Biochemist: The target is a STAS/SEC14 domain-containing protein from Nitrospira: MSYNLKVIPISEFLRSDVTGVVDLKASRELLKGLIEICAKENLDRILIDGREASSSASTVDVWTLANDLGTLGLSRDYRVAVLNRPKDDFDRMAFLELCATNRGYQLRAFRGFEEAFTWLTAGDEVGE

The starting binder is this nanobody, numbered sequentially: EVQLVESGGGLVQAGGSLRLSCVASGISISRRALAWYRQPPGNERDWVATISRKRTFYADSVKGRFTVSRDNAKNTLYLQMNSLEPEDTATYYCWDAETRIWGQGTLVTVSS

Structure prediction before any mutation:
């Protein structure tokens, strides 16, 4: 495992700061752990700040991760925002977003913290 | 189809005030998270303010001077800008979080 994780529960969502290099195995462990914390804290909004991280995951790895989301405990009620800064890492997470969205999950890739933050608060306004 | 149309930009002297409007169509703004951004000349877009059902949030550079609000009856988002400074000169955009749609922007120029 070649990454570091800092988890900060905030009243409305769980923030996770990730640094280092993240592969498929690490991605599964990270997401499963964050979902478990959310369950304990009665949260369903996750911000993964990976702007200081990079990924070694392949396109097949990303597709595989998307297939595993339900097994990892992600519910379709959750919103997961992923921040990346380098273009290749952002594009990889945008592909994960496409795969996740096709499976009914609310996972989105962002480059900006404030866009991600705004979107994570928007779920409270749907369906009224 | 969702559209966001900003208006109310113009030339204003430093210390002055201006109110921007963002009229939405194709969505109801009453329950949505929306944001204002600005793009100073030659620079990237910067976040200005967010409004959600529960709260408002502001960039440090505008806190206390700018106020975001919405008028549900007019389906319009507002940005009230007070105590304007030359550094507030920018094209201002509204943004809808769910659709990721931007308006076309409205130019604000603050002269000294």
């Amino acid at each position: 495992m070649s990454y570091n994780l800092k988890v900060i529960p905030i009243s409305e969502f769980l923030r996770s700061d990730v640094t280092g290099v993240v592969d498929l195995k690490a991605s599964r462990e990270l997401l499963k752990g964050l979902i478990e914390i959310c369950a304990k804290e009665n949260l369903d909004r996750i911000l993964i700040d990976g702007r200081e991280a990079s990924s070694s995951a392949s396109t097949v790895d990303v597709w595989t991760l998307a297939n595993d989301l339900g097994t990892l405990g992600l519910s379709r009620d959750y919103r997961v925002a992923v921040l990346n800064r380098p273009k290749d890492d952002f594009d990889r997470m945008a592909f994960l977003e496409l795969c996740a969205t096709n499976r009914g999950y609310q996972l989105r890739a962002f480059r900006g913290f404030e866009e991600a933050f705004t979107w994570l608060t928007a779920g409270d306004e749907v369906g009224e | 189809e969702v559209q966001l149309v900003e208006s109310g930009g113009g030339l204003v002297q430093a210390g002055g005030s201006l109110r921007l409007s963002c009229v939405a169509s194709g969505i109801s703004i009453s329950r949505r998270a929306l944001a204002w951004y600005r793009q100073p000349p030659g620079n990237e877009r910067d976040w200005v303010a967010t409004i959600s059902r529960k709260r408002t949030f502001y960039a440090d550079s505008v806190k206390g001077r700018f106020t975001v609000s919405r008028d549900n009856a007019k389906n319009t988002l507002y940005l009230q800008m007070n105590s304007l400074e030359p550094e507030d000169t920018a094209t201002y955009y509204c943004w809808d979080a769910e659709t990721r749609i931007w308006g076309q922007g409205t130019l604000v120029t603050v002269s000294s």

Structural biologist: All structures and binding outcomes here are computed, and none has been measured.

Biochemist: The binder's Arg32, in CDR1, makes no steady target contact. How would p.Arg32His change engagement?

Structural biologist: It is predicted to strengthen engagement, and this variant becomes the current lead. His32 makes no steady contact either, so the contacts don't explain the gain.

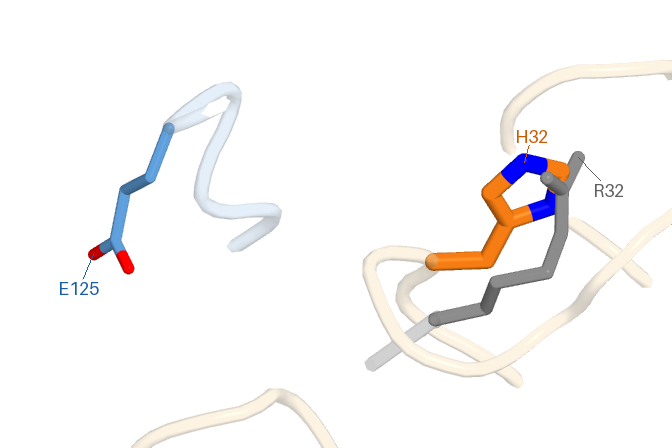
p.Arg32His near target Glu125, with the old side chain gray, the new one orange and target residues blue. Here and below, any dashes link polar atoms that lie close in one sampled model; the text counts only contacts that most of the models share.

Biochemist: Arg55 in CDR2 forms a salt bridge with target Glu12. How do you rate p.Arg55Val?

Structural biologist: Neutral, by prediction, so the lead stays. Valine gives up the bridge but rests against target Thr121, perhaps an even trade.

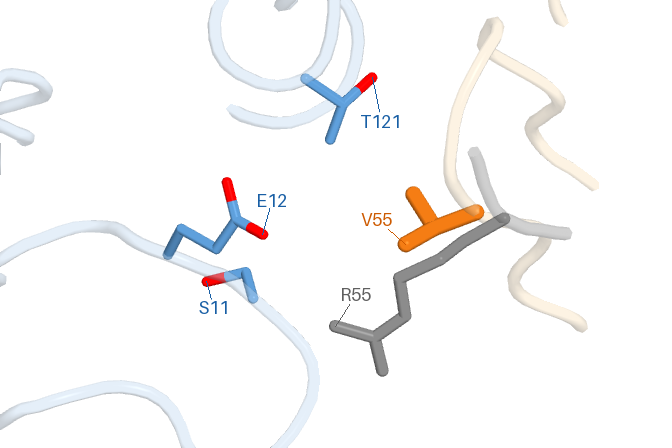
p.Arg55Val with target Ser11, Glu12 and Thr121.

Biochemist: Arg53, also in CDR2, lies against target Glu125 and pairs with its charge. Does p.Arg53Lys raise, lower or preserve binding?

Structural biologist: It should preserve it, and we keep the lead. Lysine pairs with target Glu128 instead, suggesting that this acidic tail offers interchangeable partners.

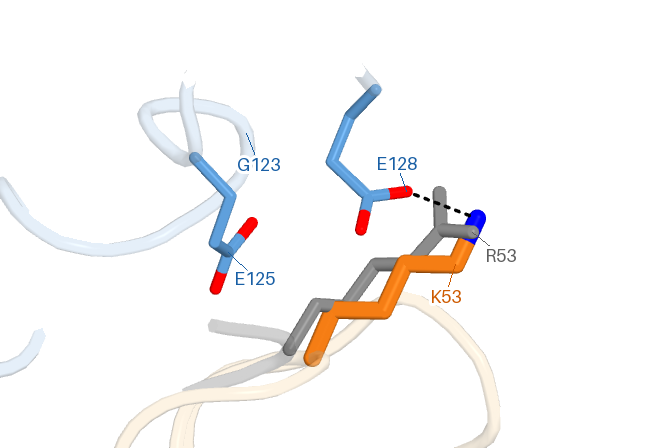
p.Arg53Lys with target Gly123, Glu125 and Glu128.

Biochemist: Phe57 in CDR2 sits against Phe117 and Thr121 on a target helix. Could p.Phe57Glu weaken the interaction?

Structural biologist: Yes, the prediction is far worse, so Phe57 stays. No reliable bound arrangement emerges. A carboxylate is probably ill suited to covering the target's aromatic ring.

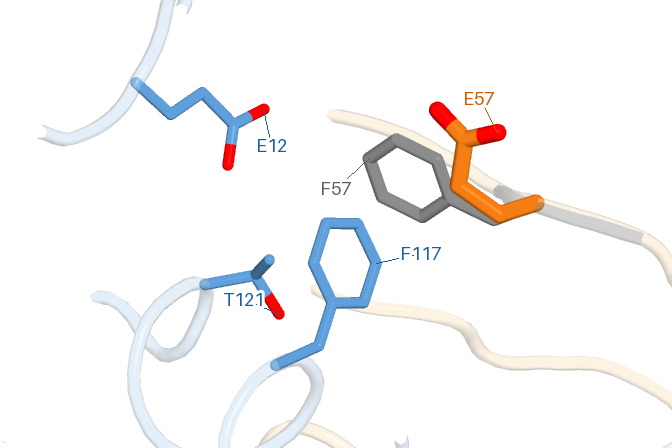
p.Phe57Glu overlaid on the lead's pose, with target Glu12, Phe117 and Thr121.

Biochemist: Glu98 in CDR3 makes a salt bridge to target Arg79 and a backbone hydrogen bond to target Arg108. Does the p.Glu98Gln variant retain less affinity than the current lead?

Structural biologist: Yes, much less is predicted, and we drop it. The binder's placement becomes uncertain. Glutamine is similar in size but neutral, so the negative charge beside these arginines appears essential.

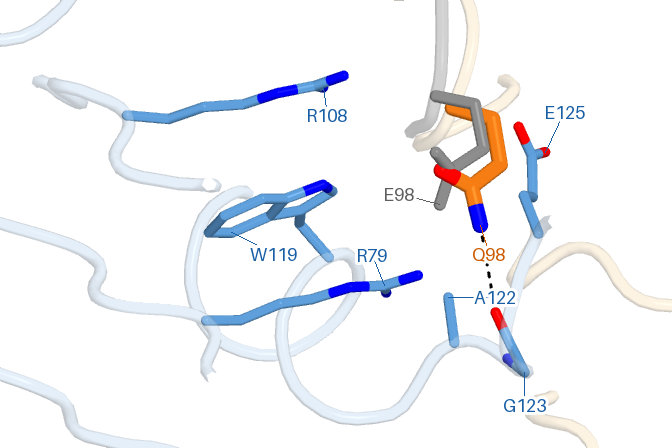
p.Glu98Gln with target residues including Arg79, Arg108 and Trp119.

Biochemist: Back to the binder's Arg55 and its bridge to target Glu12. Would swapping the lead for p.Arg55Lys improve our hit?

Structural biologist: No, it's predicted to be a lateral move, so arginine stays. Lysine makes the same bridge, presumably because either positive side chain can reach.

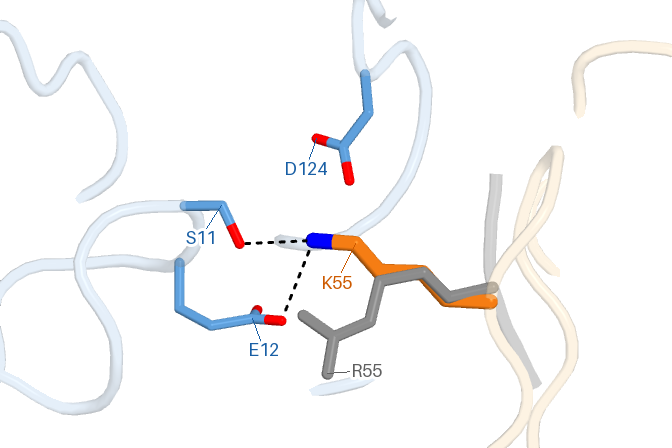
p.Arg55Lys with target Ser11, Glu12 and Asp124.

Biochemist: How would p.Phe57Ile, replacing the ring that meets target Phe117 and Thr121, change engagement?

Structural biologist: It weakens modelled engagement sharply and is set aside. Isoleucine still touches Phe117 but loses Thr121. Hydrophobicity alone seems insufficient, perhaps because a branched chain covers less than a flat ring.

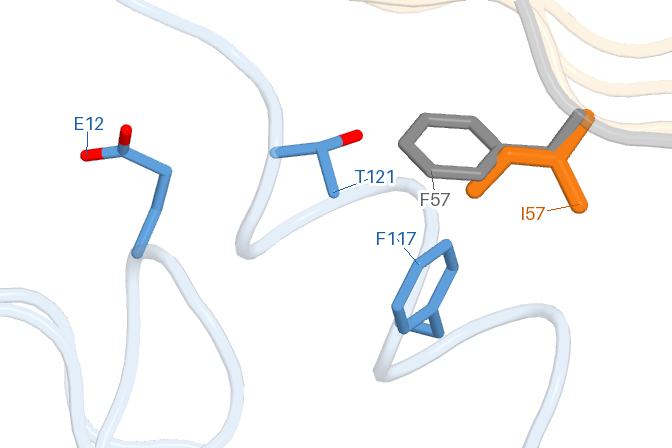
p.Phe57Ile with target Glu12, Phe117 and Thr121.

Biochemist: And how do you rate p.Phe57Arg, at that same contact with target Phe117 and Thr121?

Structural biologist: Very harmful, the predictions say, so the lead stands. The complex has no dependable pose. Arginine can stack on aromatic rings, but its charge and flexibility may make it a poor substitute here.

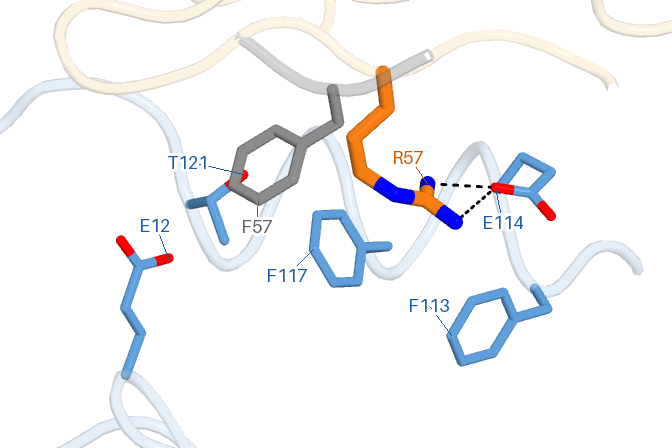
p.Phe57Arg with target residues including Glu114, Phe117 and Thr121.

Biochemist: In CDR1, Arg31 grazes target Gly123, Glu125 and Val126, while His32 has no steady partner. Arg55 bridges to target Glu12. Do p.Arg31Lys, p.His32Arg and p.Arg55Phe together raise, lower or preserve binding?

Structural biologist: They lower predicted binding, and none is kept. Lys31 and Arg32 make no lasting contact, and Phe55 leans on Glu12 without pairing charges. The binder's Glu98 gains a bridge to target Arg108, but its Phe57 loses target Thr121. Undoing the earlier gain at position 32 may contribute, though this variant can't apportion blame.

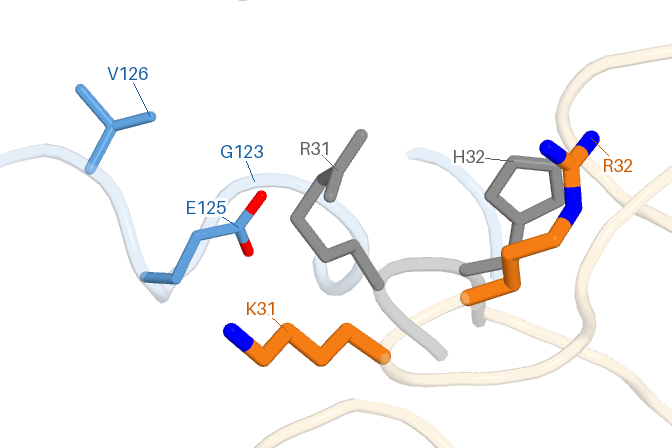
p.Arg31Lys and p.His32Arg with target Gly123, Glu125 and Val126.

Biochemist: Could p.Phe57Leu, again facing target Phe117 and Thr121, weaken the interaction?

Structural biologist: Yes, it is expected to weaken it greatly, so we keep phenylalanine. No convincing binding mode is found. With acidic, basic and aliphatic replacements all faring badly, the aromatic ring itself probably matters.

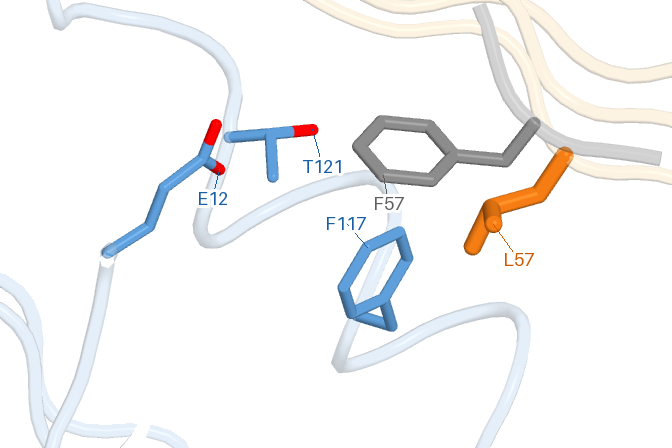
p.Phe57Leu with target Glu12, Phe117 and Thr121.

Biochemist: Ala33 in CDR1 contacts target Thr118 and Ala122. In CDR2, Arg53 bridges to target Glu125, which Lys54 only brushes. Does a variant with p.Ala33Gly, p.Arg53Thr and p.Lys54Arg retain less affinity than the lead?

Structural biologist: No, it is predicted to hold more, and it becomes the current lead. Gly33 only skims alanine's former partners, Thr53 rests on target Ala122, and Arg54 bridges to target Glu12 and Glu125. The binder's Trp47 and Thr50 also gain contact with target Phe117. Smaller side chains may let the binder settle against the helix while Arg54 takes over the charge pairing, but no single mutation can be credited.

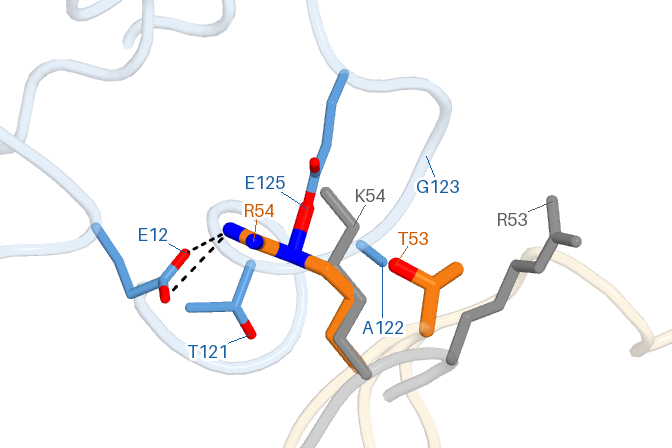
p.Arg53Thr and p.Lys54Arg with target residues including Glu12, Ala122 and Glu125.

Biochemist: Ile29 in CDR1 has no steady target contact. Would taking p.Ile29Val improve our hit?

Structural biologist: No, the prediction is about level, so the lead is unchanged. Valine also stays clear of the target, which probably explains the tolerance. A hydrogen bond appears between binder Ser52 and target Thr121, without evident benefit.

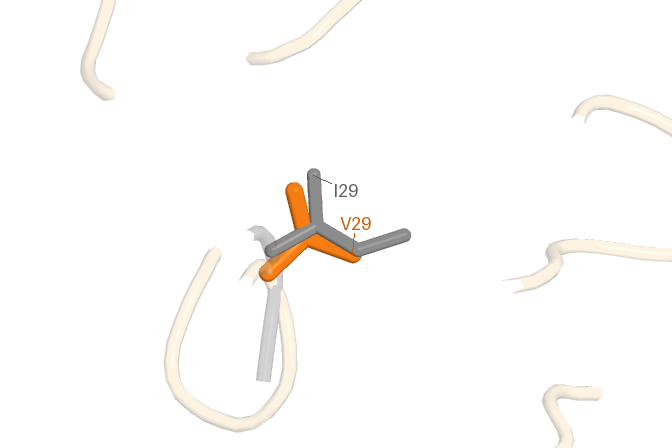
p.Ile29Val, with no target residue close enough to draw.

Biochemist: The binder's Arg31 now touches target Asp124 and shares a backbone-to-backbone hydrogen bond with target Gly123. How would p.Arg31Lys alone change engagement?

Structural biologist: It leaves predicted engagement about the same, and arginine stays. Lysine loses Asp124 but keeps the backbone bond, which plausibly depends little on the side chain.

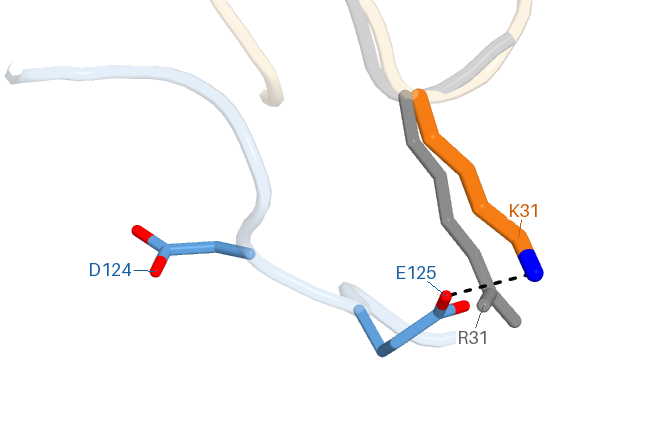
p.Arg31Lys with target Asp124 and Glu125.

Biochemist: Leu34 in CDR1 has only a glancing contact with target Thr118. How do you rate p.Leu34Thr?

Structural biologist: Most likely neutral, going by the model, and it isn't carried forward. Threonine makes the same faint contact. The binder's Arg54 loses its bridge to target Glu125, suggesting that this pairing is dispensable.

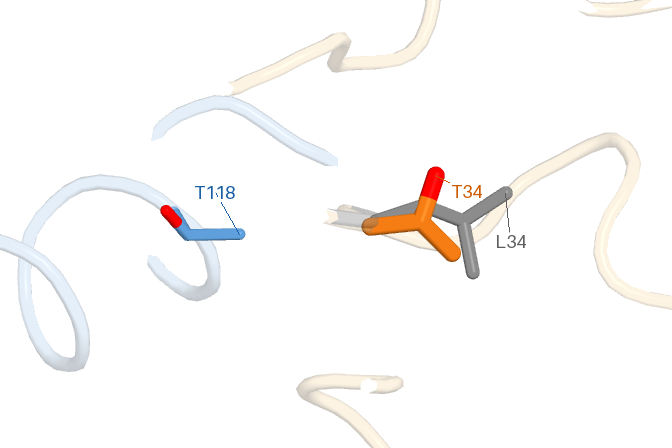
p.Leu34Thr with target Thr118.

Biochemist: In this lead, Arg55 hydrogen-bonds to target Ser11 and lies along target Glu12, forming a salt bridge. Does p.Arg55Val now raise, lower or preserve binding?

Structural biologist: It raises predicted binding, giving a new lead. Val55 nestles against target Glu12, Phe117 and Thr121. The binder's Ser52 gains a hydrogen bond to Thr121 and contact with target Ala122, and its Thr53 bonds to the Thr121 backbone. Binder Trp47 loses contact with Phe117, and binder Arg100 no longer packs against target Arg108.

This mutation was neutral before, so context seems to matter. The changes at 33, 53 and 54 may let a compact side chain seat CDR2 more snugly.

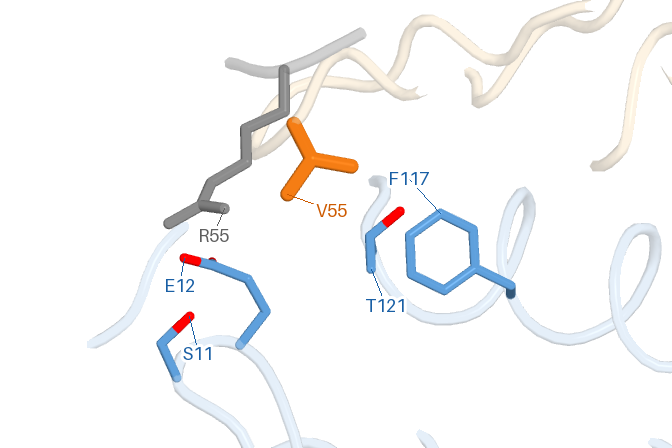
p.Arg55Val with target Ser11, Glu12, Phe117 and Thr121.

Biochemist: The binder's Gly33 skims target Thr118 and Ala122. Its Arg54 bridges to target Asp44, lies against target Arg45, Thr121 and Glu125, and bonds backbone to backbone with Thr121. Arg100 in CDR3 bridges to target Glu97 and hydrogen-bonds to the target's Ala109 backbone. Both arginines sit near like charges, target Arg45 and Arg108 respectively. Could p.Gly33Ala, p.Arg54Leu and p.Arg100Gln together weaken the interaction?

Structural biologist: Yes, severely in the prediction, so the lead stays. The variant has no trustworthy pose. Losing two salt bridges may outweigh any relief from repulsion, and alanine might crowd the helix, but these effects can't be separated.

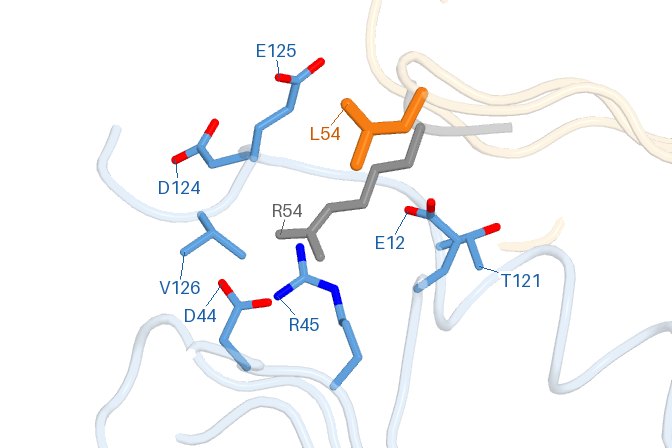
p.Arg54Leu overlaid on the lead's pose, with target residues including Asp44, Arg45, Thr121 and Glu125.

Biochemist: Which design is best overall?

Structural biologist: The one carrying p.Arg32His, p.Ala33Gly, p.Arg53Thr, p.Lys54Arg and p.Arg55Val. It is predicted to bind far better than the start, with a confidently modelled interface.

Its sequence is: EVQLVESGGGLVQAGGSLRLSCVASGISISRHGLAWYRQPPGNERDWVATISTRVTFYADSVKGRFTVSRDNAKNTLYLQMNSLEPEDTATYYCWDAETRIWGQGTLVTVSS

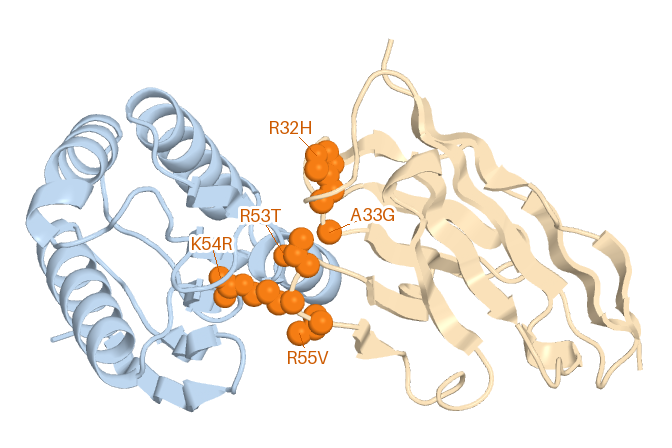
The final complex, target pale blue and binder pale orange, with side chains that differ from the start as orange spheres.

Biochemist: What does this target want from a binder?

Structural biologist: The predictions favor close cover of the target helix from Glu114 to Thr121, with complementary charges around it. The clearest needs are the binder's Phe57 ring on target Phe117 and a negative Glu98 facing target Arg79 and Arg108. Binder Trp47, Thr50, Trp95 and Ala97 also cover the helix, though none was varied.

Near target Thr121, the favored CDR2 has small hydrogen-bonding residues at 52 and 53 and, in that setting, a compact valine at 55. Binder Arg54 and Arg100 pair with target Asp44 and Glu97, and Gly33 leaves room, although the evidence for these comes from combined mutations. Histidine is preferred over arginine at 32 for unclear reasons, while 29, 31 and 34 tolerate the substitutions tried singly.

The predictions argue against putting charged or aliphatic side chains at 57, neutralizing 98, or stripping both arginines at 54 and 100 while enlarging 33.